A nanobody against threonylcarbamoyl-AMP synthase

A lysine stood out in the binding site on threonylcarbamoyl-AMP synthase from Gammaproteobacteria, where the starting nanobody touched it with both CDR1 and CDR3. All structures and binding effects described here were computed, not measured, and may be mistaken.

Target sequence: MDKQLIQQAADTLKQGGVIAYPTEAVWGLGCDPHNTKAMEQLLSLKSRDPAKGVILIAASYEQVLPYMDSSFMEGLSHEKKLQLTHTWPGPNTWLVPPSDKVQALIKGQHPLVAMRVTAHPLVRALCEAFGGPIVSTSANPAGEAPALSEEDIHTYFDDRLDFVLSGELGGLGQPSTIRNLLTGETLRP

Starting nanobody: QVQLQESGGGLVQAGGSLRLSCAGSGRFSDDYFIAWFRQAPGKEREFVSSIYWGNGATVYRDSVKGRFTIARDNAANAVYLQMNSLKPEDTAVYYCAASLTPDDYDYWGQGTQVTVSS

Predicted complex (target, then binder):
Amino acid sequence: MDKQLIQQAADTLKQGGVIAYPTEAVWGLGCDPHNTKAMEQLLSLKSRDPAKGVILIAASYEQVLPYMDSSFMEGLSHEKKLQLTHTWPGPNTWLVPPSDKVQALIKGQHPLVAMRVTAHPLVRALCEAFGGPIVSTSANPAGEAPALSEEDIHTYFDDRLDFVLSGELGGLGQPSTIRNLLTGETLRP
Amino acid sequence: QVQLQESGGGLVQAGGSLRLSCAGSGRFSDDYFIAWFRQAPGKEREFVSSIYWGNGATVYRDSVKGRFTIARDNAANAVYLQMNSLKPEDTAVYYCAASLTPDDYDYWGQGTQVTVSS
Repeated sequence: MDKQLIQQAADTLKQGGVIAYPTEAVWGLGCDPHNTKAMEQLLSLKSRDPAKGVILIAASYEQVLPYMDSSFMEGLSHEKKLQLTHTWPGPNTWLVPPSDKVQALIKGQHPLVAMRVTAHPLVRALCEAFGGPIVSTSANPAGEAPALSEEDIHTYFDDRLDFVLSGELGGLGQPSTIRNLLTGETLRP
Repeated sequence: QVQLQESGGGLVQAGGSLRLSCAGSGRFSDDYFIAWFRQAPGKEREFVSSIYWGNGATVYRDSVKGRFTIARDNAANAVYLQMNSLKPEDTAVYYCAASLTPDDYDYWGQGTQVTVSS
């Protein structure tokens, strides 16, 4: 892990840039989840349907907790909280009732926000250097396969990204599980 | 897995109308988005319109607002795209696509050709 490159990526995020970085299975695009201009740039690079939410990816439960509806979480049973926290860090994406900190573009038209606490060492270090969760969505234009290498990133985006954080995929190549905390449903096993 | 079947494409004169249909092989959960994309020869595939299955909320590409209308039919497990005031630049293969939030669109139909003649 190159600490200088991680800090450069984090600084780029703080300045409102859009970056590419490797995750567990595929390369992702990311930006500051509080920077609306950066979100619009990210969605434009992908020609993504703006109604679709993206993922908040983070290094710890503590980083994502402020983005959860506090009344809902206070009423959640200890067993349900443990189901959430026992799947993290790990390849589990949860749809969670959002707090007011979640900007509209993050969740899109869906009533819940998607979030994951990752076990990927590089992404954890990036989120720690950034100081909070970052946006995560697959690094590809609409209709194309997700990028699996840095070469794919350059093929798709050329020089239009503000930074490319070099690194390796997590190597356990399947998409994350998606679970709905409000309904209890597993949407993708 | 979801299979998608498009229909309703064809040849139409500028100013005319077409209605595209997209039928799903299984019932969509409330967490699904269904969208239309299009691809003209030599161009990248572009988003046209989407509908959130859970509550029917819609989004449109700016260039089609006021001319195209997306709608769902829960009973038929289908989505429609009503295309009015068609222009030659609307000529493309139109694809139906579906996915969960927050995914990119994973399930794609084979496409239906729309040709708008001047």

Residues are numbered sequentially along each chain, not by an antibody convention. The lysine, Lys52, belonged to a target stretch that also held Lys46, Arg48 and Asp49. The binder's CDR3 reached this stretch and the target's Arg188, while CDR1 and CDR2 lay against the target's Gln109 and His110. Each round mutated the working design, the best so far, and was compared with it.

1. V59I with D103G was predicted to diminish binding greatly. The binder's Val59 in CDR2 had rested on the target's Pro50 and Ala51, while Asp103 in CDR3 had formed a salt bridge to Arg188 and a backbone hydrogen bond to Lys52. Glycine gives up that charge and loosens a loop, which may explain the loss, but the variant had no reliable pose and neither mutation could be singled out.

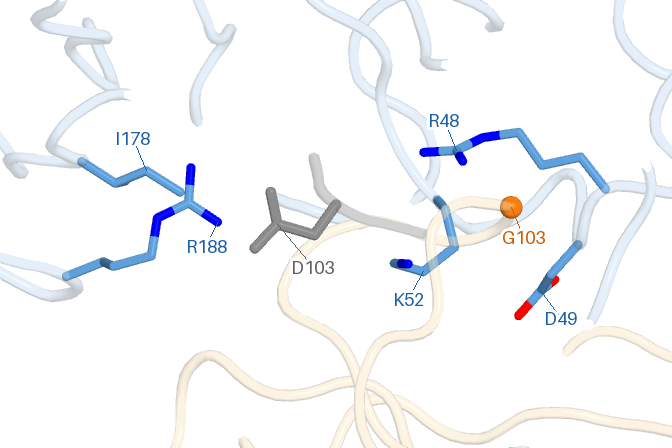
D103G laid onto the earlier pose near Lys52 and Arg188, with the old side chain in gray, the new in orange and target residues in blue. Dashes in these pictures mark polar contacts in a single prediction; the discussion ignores those that don't recur across predictions.

2. D31E with D104L also brought a large predicted loss. In CDR1, Asp31 had hydrogen-bonded to the target's His110. In CDR3, Asp104 had paired with the target's Lys46 and Arg48 and hydrogen-bonded to Ser138 and Asn140. Leucine can do none of this, making it the likelier cause, although the variant could not be placed with confidence.

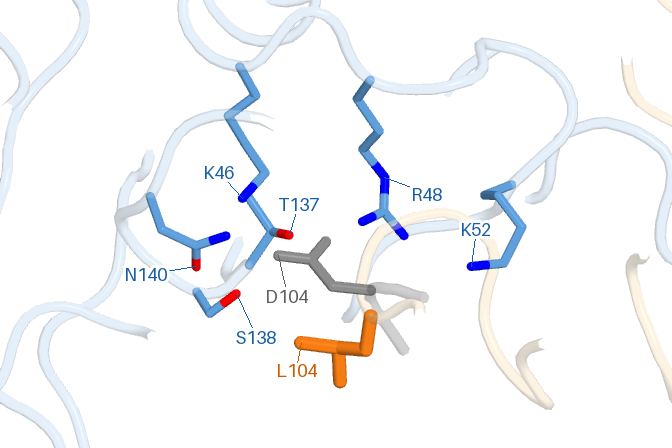
D104L laid onto the earlier pose among the target's Lys46, Arg48, Ser138 and Asn140.

3. F33Y, Y52I and Y105D together outperformed the starting design in silico and became the working design. The pose shifted. Tyr33 in CDR1 added a hydrogen bond to the target's Asp49, and Ile52 in CDR2 kept contact with Gln109 and His110 but left Pro111. In CDR3, Asp105 gave up the tyrosine's contacts with the target's Asp49 and Lys52 and only grazed Pro146. Extra negative charge may have suited this basic site, but the round did not separate the mutations.

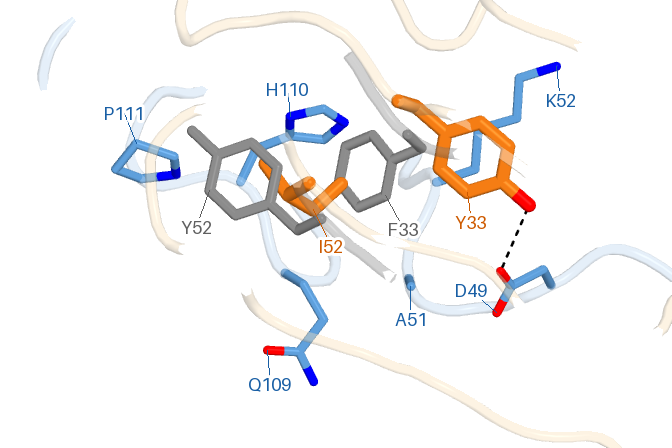
F33Y and Y52I beside the target's Asp49, Ala51, Lys52, Gln109 and His110.

4. With N55Q, S99R and P102R, predicted binding was sharply reduced, and no dependable pose emerged. The binder's Asn55 in CDR2 had hydrogen-bonded to the backbone of the target's Gln109. In CDR3, Ser99 had brushed the target's Lys52, and Pro102 had nestled against Lys52, Gly53, Val54 and Ala114. Long, positive arginines would plausibly crowd this space and repel the lysine.

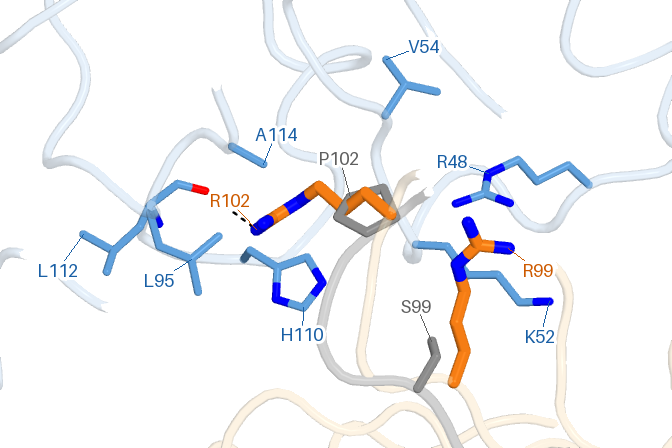
P102R and S99R near the target's Arg48, Lys52, Val54 and Ala114.

5. D31N, V59A and S99E left predicted binding essentially unchanged and were not kept. The binder's Asn31 still lay on the target's Leu95 and Leu187 but lost a hydrogen bond to Asn180, and Ala59 largely withdrew from Asp49 and Ala51. Despite its complementary charge, Glu99 only skimmed the target's Lys52, as serine had. These positions appeared tolerant of such mutations, unless opposing effects cancelled.

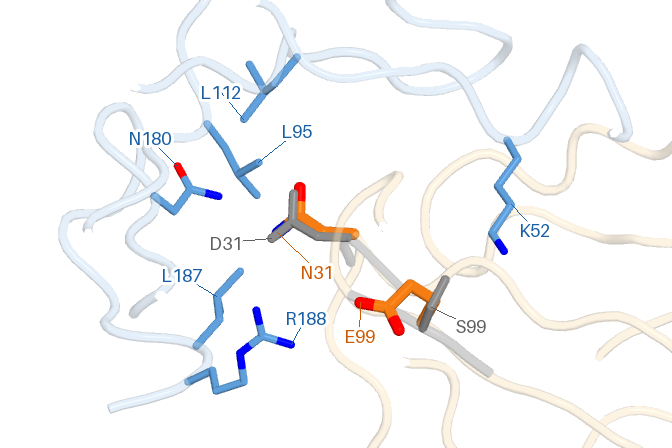
D31N and S99E near the target's Lys52, Leu95, Asn180 and Leu187.

6. The CDR2 pair I52Q and V59Y was far inferior by the score. Gln52 kept contact with the target's His110 but lost Gln109, while Tyr59 lay on Pro50 and Ala51 instead of Asp49 and Ala51. The binder's Asp31 also came near the target's like-charged Glu185. A compact hydrophobic side chain may have fitted better at either mutated position, though these modest changes did not fully explain so large a loss.

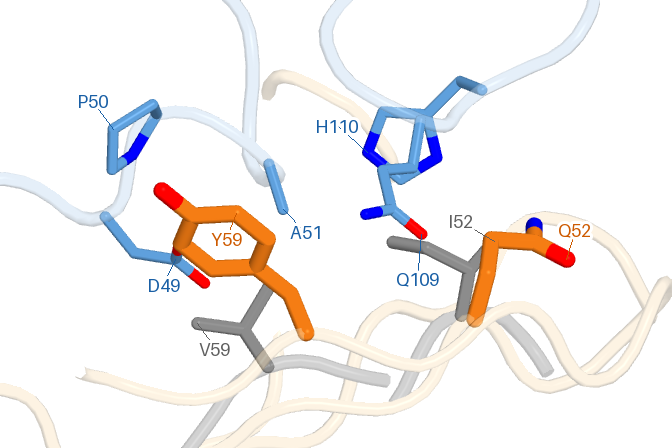
V59Y and I52Q facing the target's Pro50, Ala51, Gln109 and His110.

7. S29H, I52R and S99P underperformed badly in silico. Ser29 in CDR1 had only lightly touched the target's Glu185 and Leu187, and Ser99 had done the same at Lys52. Arginine replaced the binder isoleucine that lay on Gln109 and His110, and proline may have distorted CDR3. Without a trustworthy pose, the cause remained open.

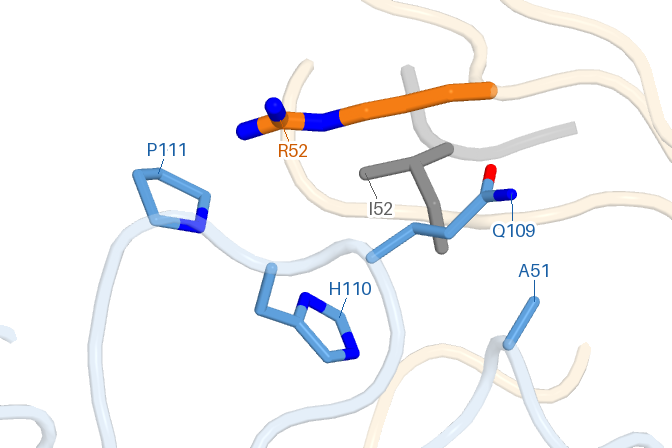
I52R beside the target's Gln109, His110 and Pro111.

8. A57V with L100P was predicted to boost binding, and both were carried forward. Val57 in CDR2 stayed on the target's Gln109, and Pro100 in CDR3 stayed on Ile178 and Leu187. Elsewhere, the binder's Phe37 gained contact with Ala142 and its Asp103 with Ile178, although its Asp104 lost a salt bridge to Arg188. Since the mutated residues kept their partners, the gain may have come from fuller packing by valine or from proline stiffening the loop.

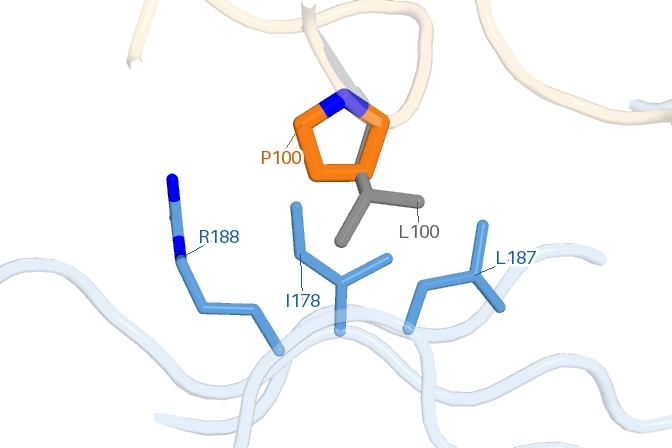
L100P against the target's Ile178, Leu187 and Arg188.

9. Y33P alone gave a predicted gain and entered the working design. Proline gave up the tyrosine's hydrogen bond to the target's Asp49 and sat against Ala51 and Lys52. The pose shifted again: the binder's Asp31 left Leu95, Asn180 and Leu187 to join Tyr32 on the target's His110, and framework Glu44 formed a salt bridge with the target's Arg160. A small, rigid residue apparently allowed a seating worth more than the lost hydrogen bond.

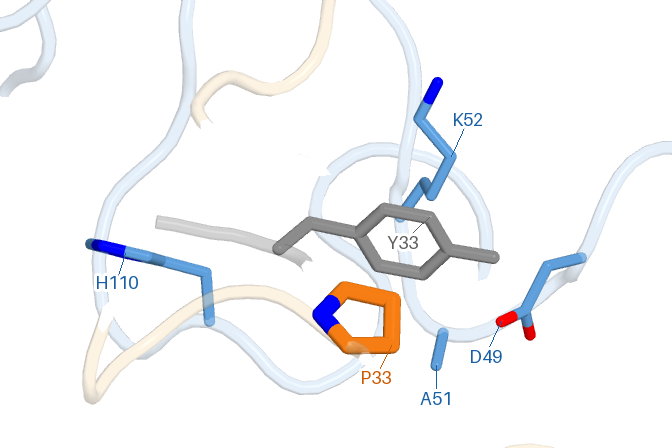
Y33P near the target's Asp49, Ala51, Lys52 and His110.

10. T101F in CDR3 was inferior by the score. Phenylalanine kept the threonine's contacts with the target's Ile178 and Leu187 and also reached Arg188. However, the binder's Asp103 no longer lay against Ile55 and Arg188, and its Asp31 left His110. The ring seemed to win its extra contact by displacing its neighbours.

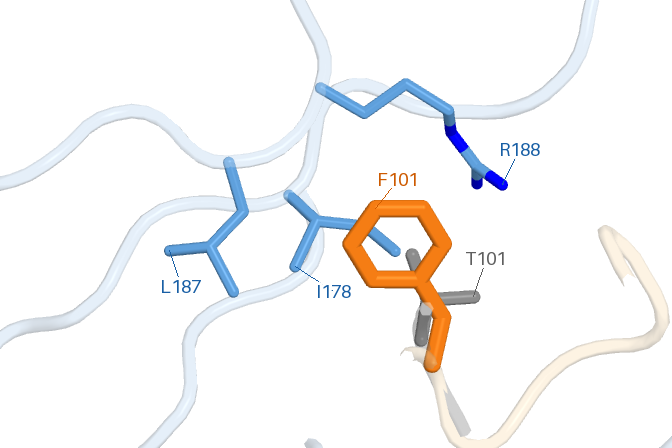
T101F against the target's Ile178, Leu187 and Arg188.

11. D31H, D103Q and D104S together reduced predicted binding. The binder's His31 added contact with the target's Pro111, Gln103 hydrogen-bonded to the backbone of Ser136, and Ser104 hydrogen-bonded to Arg188. Gone were the salt bridges from Asp104 to the target's Lys46, Arg48 and Lys52, and from Asp103 and the unmutated Asp105 to Arg188. Neutral hydrogen bonds were probably a poor exchange for charge pairs in so basic a pocket.

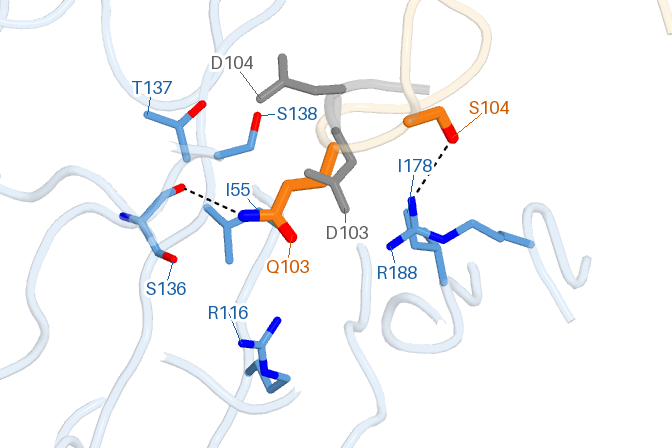
D103Q and D104S near the target's Ile55, Ser136, Ser138 and Arg188.

12. A35N, S50K and P100F produced a large predicted loss. The binder's Ala35 had just reached the target's Asp49, Ser50 in CDR2 had hydrogen-bonded to it, and Pro100 by now only grazed Leu187. Lysine might have been expected to pair with Asp49, but a space suited to serine may have been too tight. All three replacements added bulk, and no credible pose was available to distinguish them.

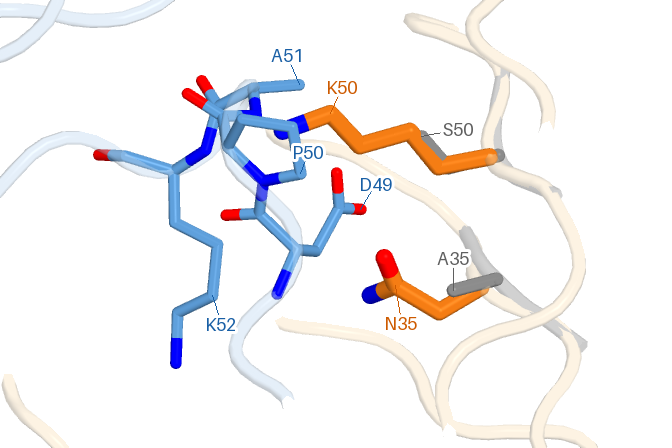
S50K and A35N laid onto the earlier pose near the target's Asp49 and Lys52.

13. S99H was predicted to diminish binding. Serine had by this stage settled against the target's Lys52, and histidine touched both Lys52 and Asp49. Meanwhile the binder's Asp104 lost its salt bridges to Lys46 and Arg48, and its Asp31 lost contact with His110. As in round 10, a ring in CDR3 appeared to disturb more valuable interactions nearby.

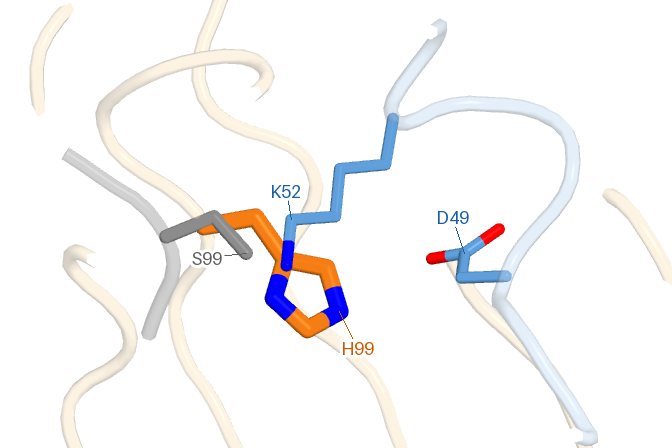
S99H beside the target's Asp49 and Lys52.

14. D105Y, which restored the starting residue, greatly underperformed the working design in silico. Tyrosine recovered its hydrogen bond to the target's Asp49 and its packing on Asp49 and Lys52, but forfeited the aspartate's salt bridge to Arg188. The binder's Ser99 and Thr101 gained hydrogen bonds to Lys52, while its Phe47 lost a backbone hydrogen bond to the target's Ser47. This single reversal showed that the predictions favored aspartate in this setting, probably for its charge, and suggested that Y105D had contributed in round 3.

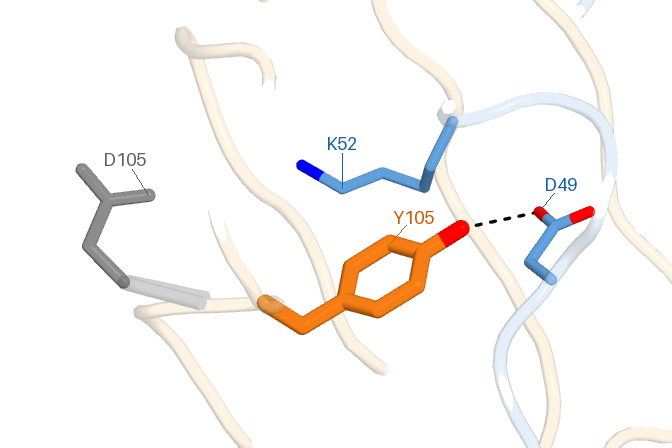
D105Y near the target's Asp49 and Lys52, with the old binder laid onto the new pose.

15. D31G, Y32P and D104E were predicted to diminish binding severely. In CDR1, Gly31 and Pro32 scarcely reached the target's His110, on which both earlier residues had rested. Glu104 kept its negative charge but made only glancing contact with the target's Lys52 and Arg188, losing the aspartate's salt bridges and its hydrogen bonds to Ser138. Side-chain length may therefore have mattered as well as charge, though the CDR1 mutations could also have caused the loss.

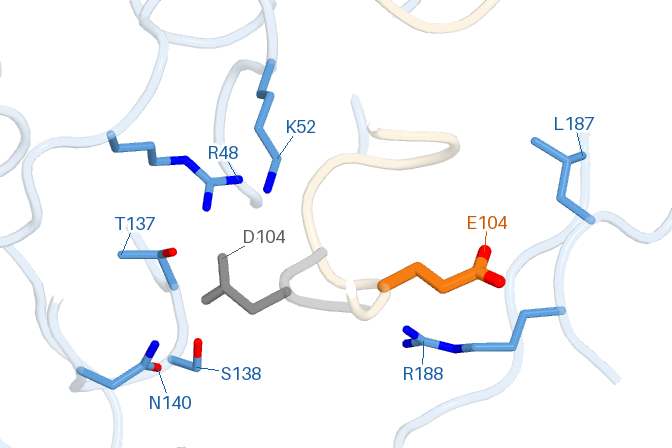
D104E near the target's Arg48, Lys52, Ser138 and Arg188.

16. P33V with S50N was markedly inferior by the score, and its placement was uncertain. The binder's Pro33 had fitted against the target's Ala51 and Lys52, and Ser50 had hydrogen-bonded to Asp49. Valine lacks proline's backbone constraint, and asparagine is longer than serine, so either might have unsettled this part of the interface.

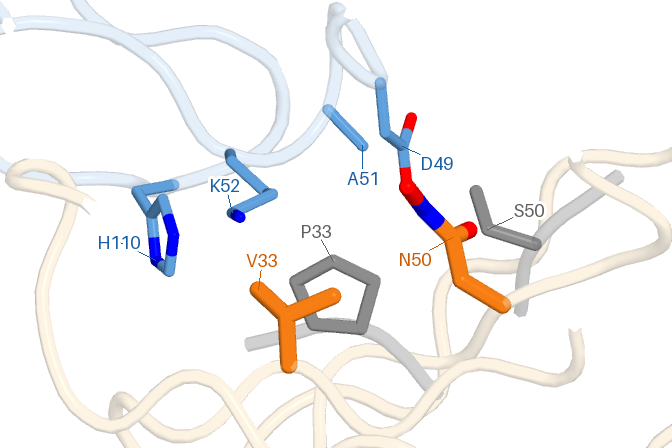
P33V and S50N near the target's Asp49, Ala51 and Lys52.

17. With S50Y, I52L and P102L, predicted binding fell steeply, and no convincing pose was found. The binder's Ser50 had bonded to the target's Asp49, Ile52 had lain on Gln109, and Pro102 had touched Ala114 while its backbone hydrogen-bonded to Arg48. Crowding by tyrosine or a reshaped CDR3 was a plausible cause, but neither was tested alone.

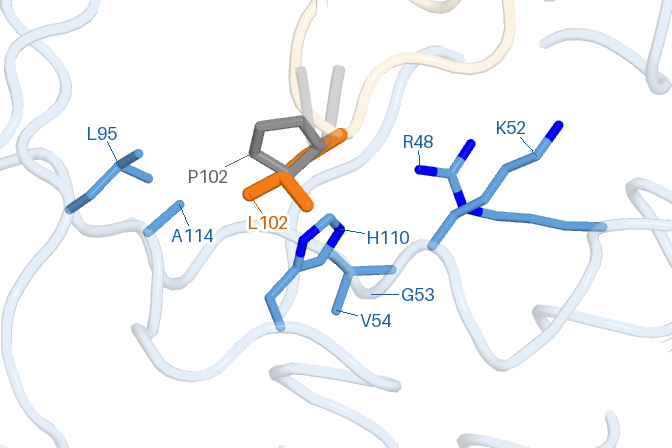
P102L near the target's Arg48, Val54, Leu95 and Ala114.

The best design overall came from round 9 and differed from the start by F33P, Y52I, A57V, L100P and Y105D. It was far superior to the starting nanobody by the score, and its interface was modelled with confidence.

Final nanobody: QVQLQESGGGLVQAGGSLRLSCAGSGRFSDDYPIAWFRQAPGKEREFVSSIIWGNGVTVYRDSVKGRFTIARDNAANAVYLQMNSLKPEDTAVYYCAASPTPDDDDYWGQGTQVTVSS

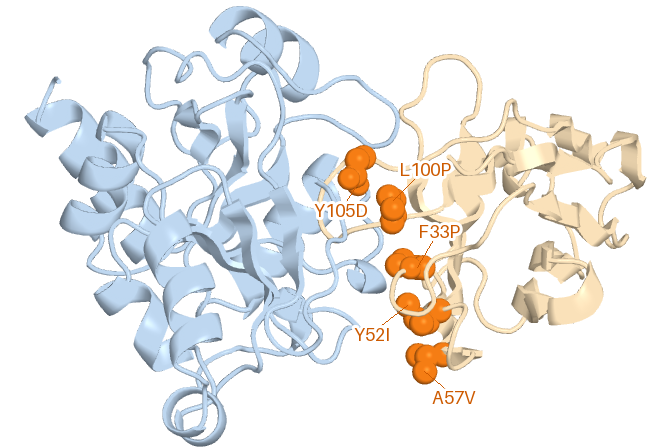
The final complex, with the target in pale blue, the binder in pale orange and side chains that differ from the start as orange spheres.

Above all, the predictions favored an acidic CDR3 facing the target's basic residues. The binder's Asp104 paired with Lys46, Arg48 and Lys52 and hydrogen-bonded to Ser138, its Asp103 and Asp105 paired with Arg188, and its Asp106 with Lys52. The evidence was most direct for Asp105, since positions 103 and 104 were only mutated alongside others.

Around these charges, the predictions favored compact binder side chains: Pro33 against the target's Ala51 and Lys52, Ser50 bonded to Asp49, Ile52 and Val57 on Gln109, and Ser99, Pro100, Thr101 and Pro102 shaping CDR3. The binder's Asp31 and Tyr32 covered the target's His110, and framework Glu44 added a charge pair with Arg160. Of these, only positions 33, 99 and 101 were tested singly.

The clearest things to avoid were rings at binder positions 99, 101 and 105, which added local contacts but cost interactions judged more valuable. Predicted binding also fell in every variant that replaced Asp103, Asp104 or Pro102, enlarged Ser50, or introduced arginine or lysine, though always in combination with other mutations.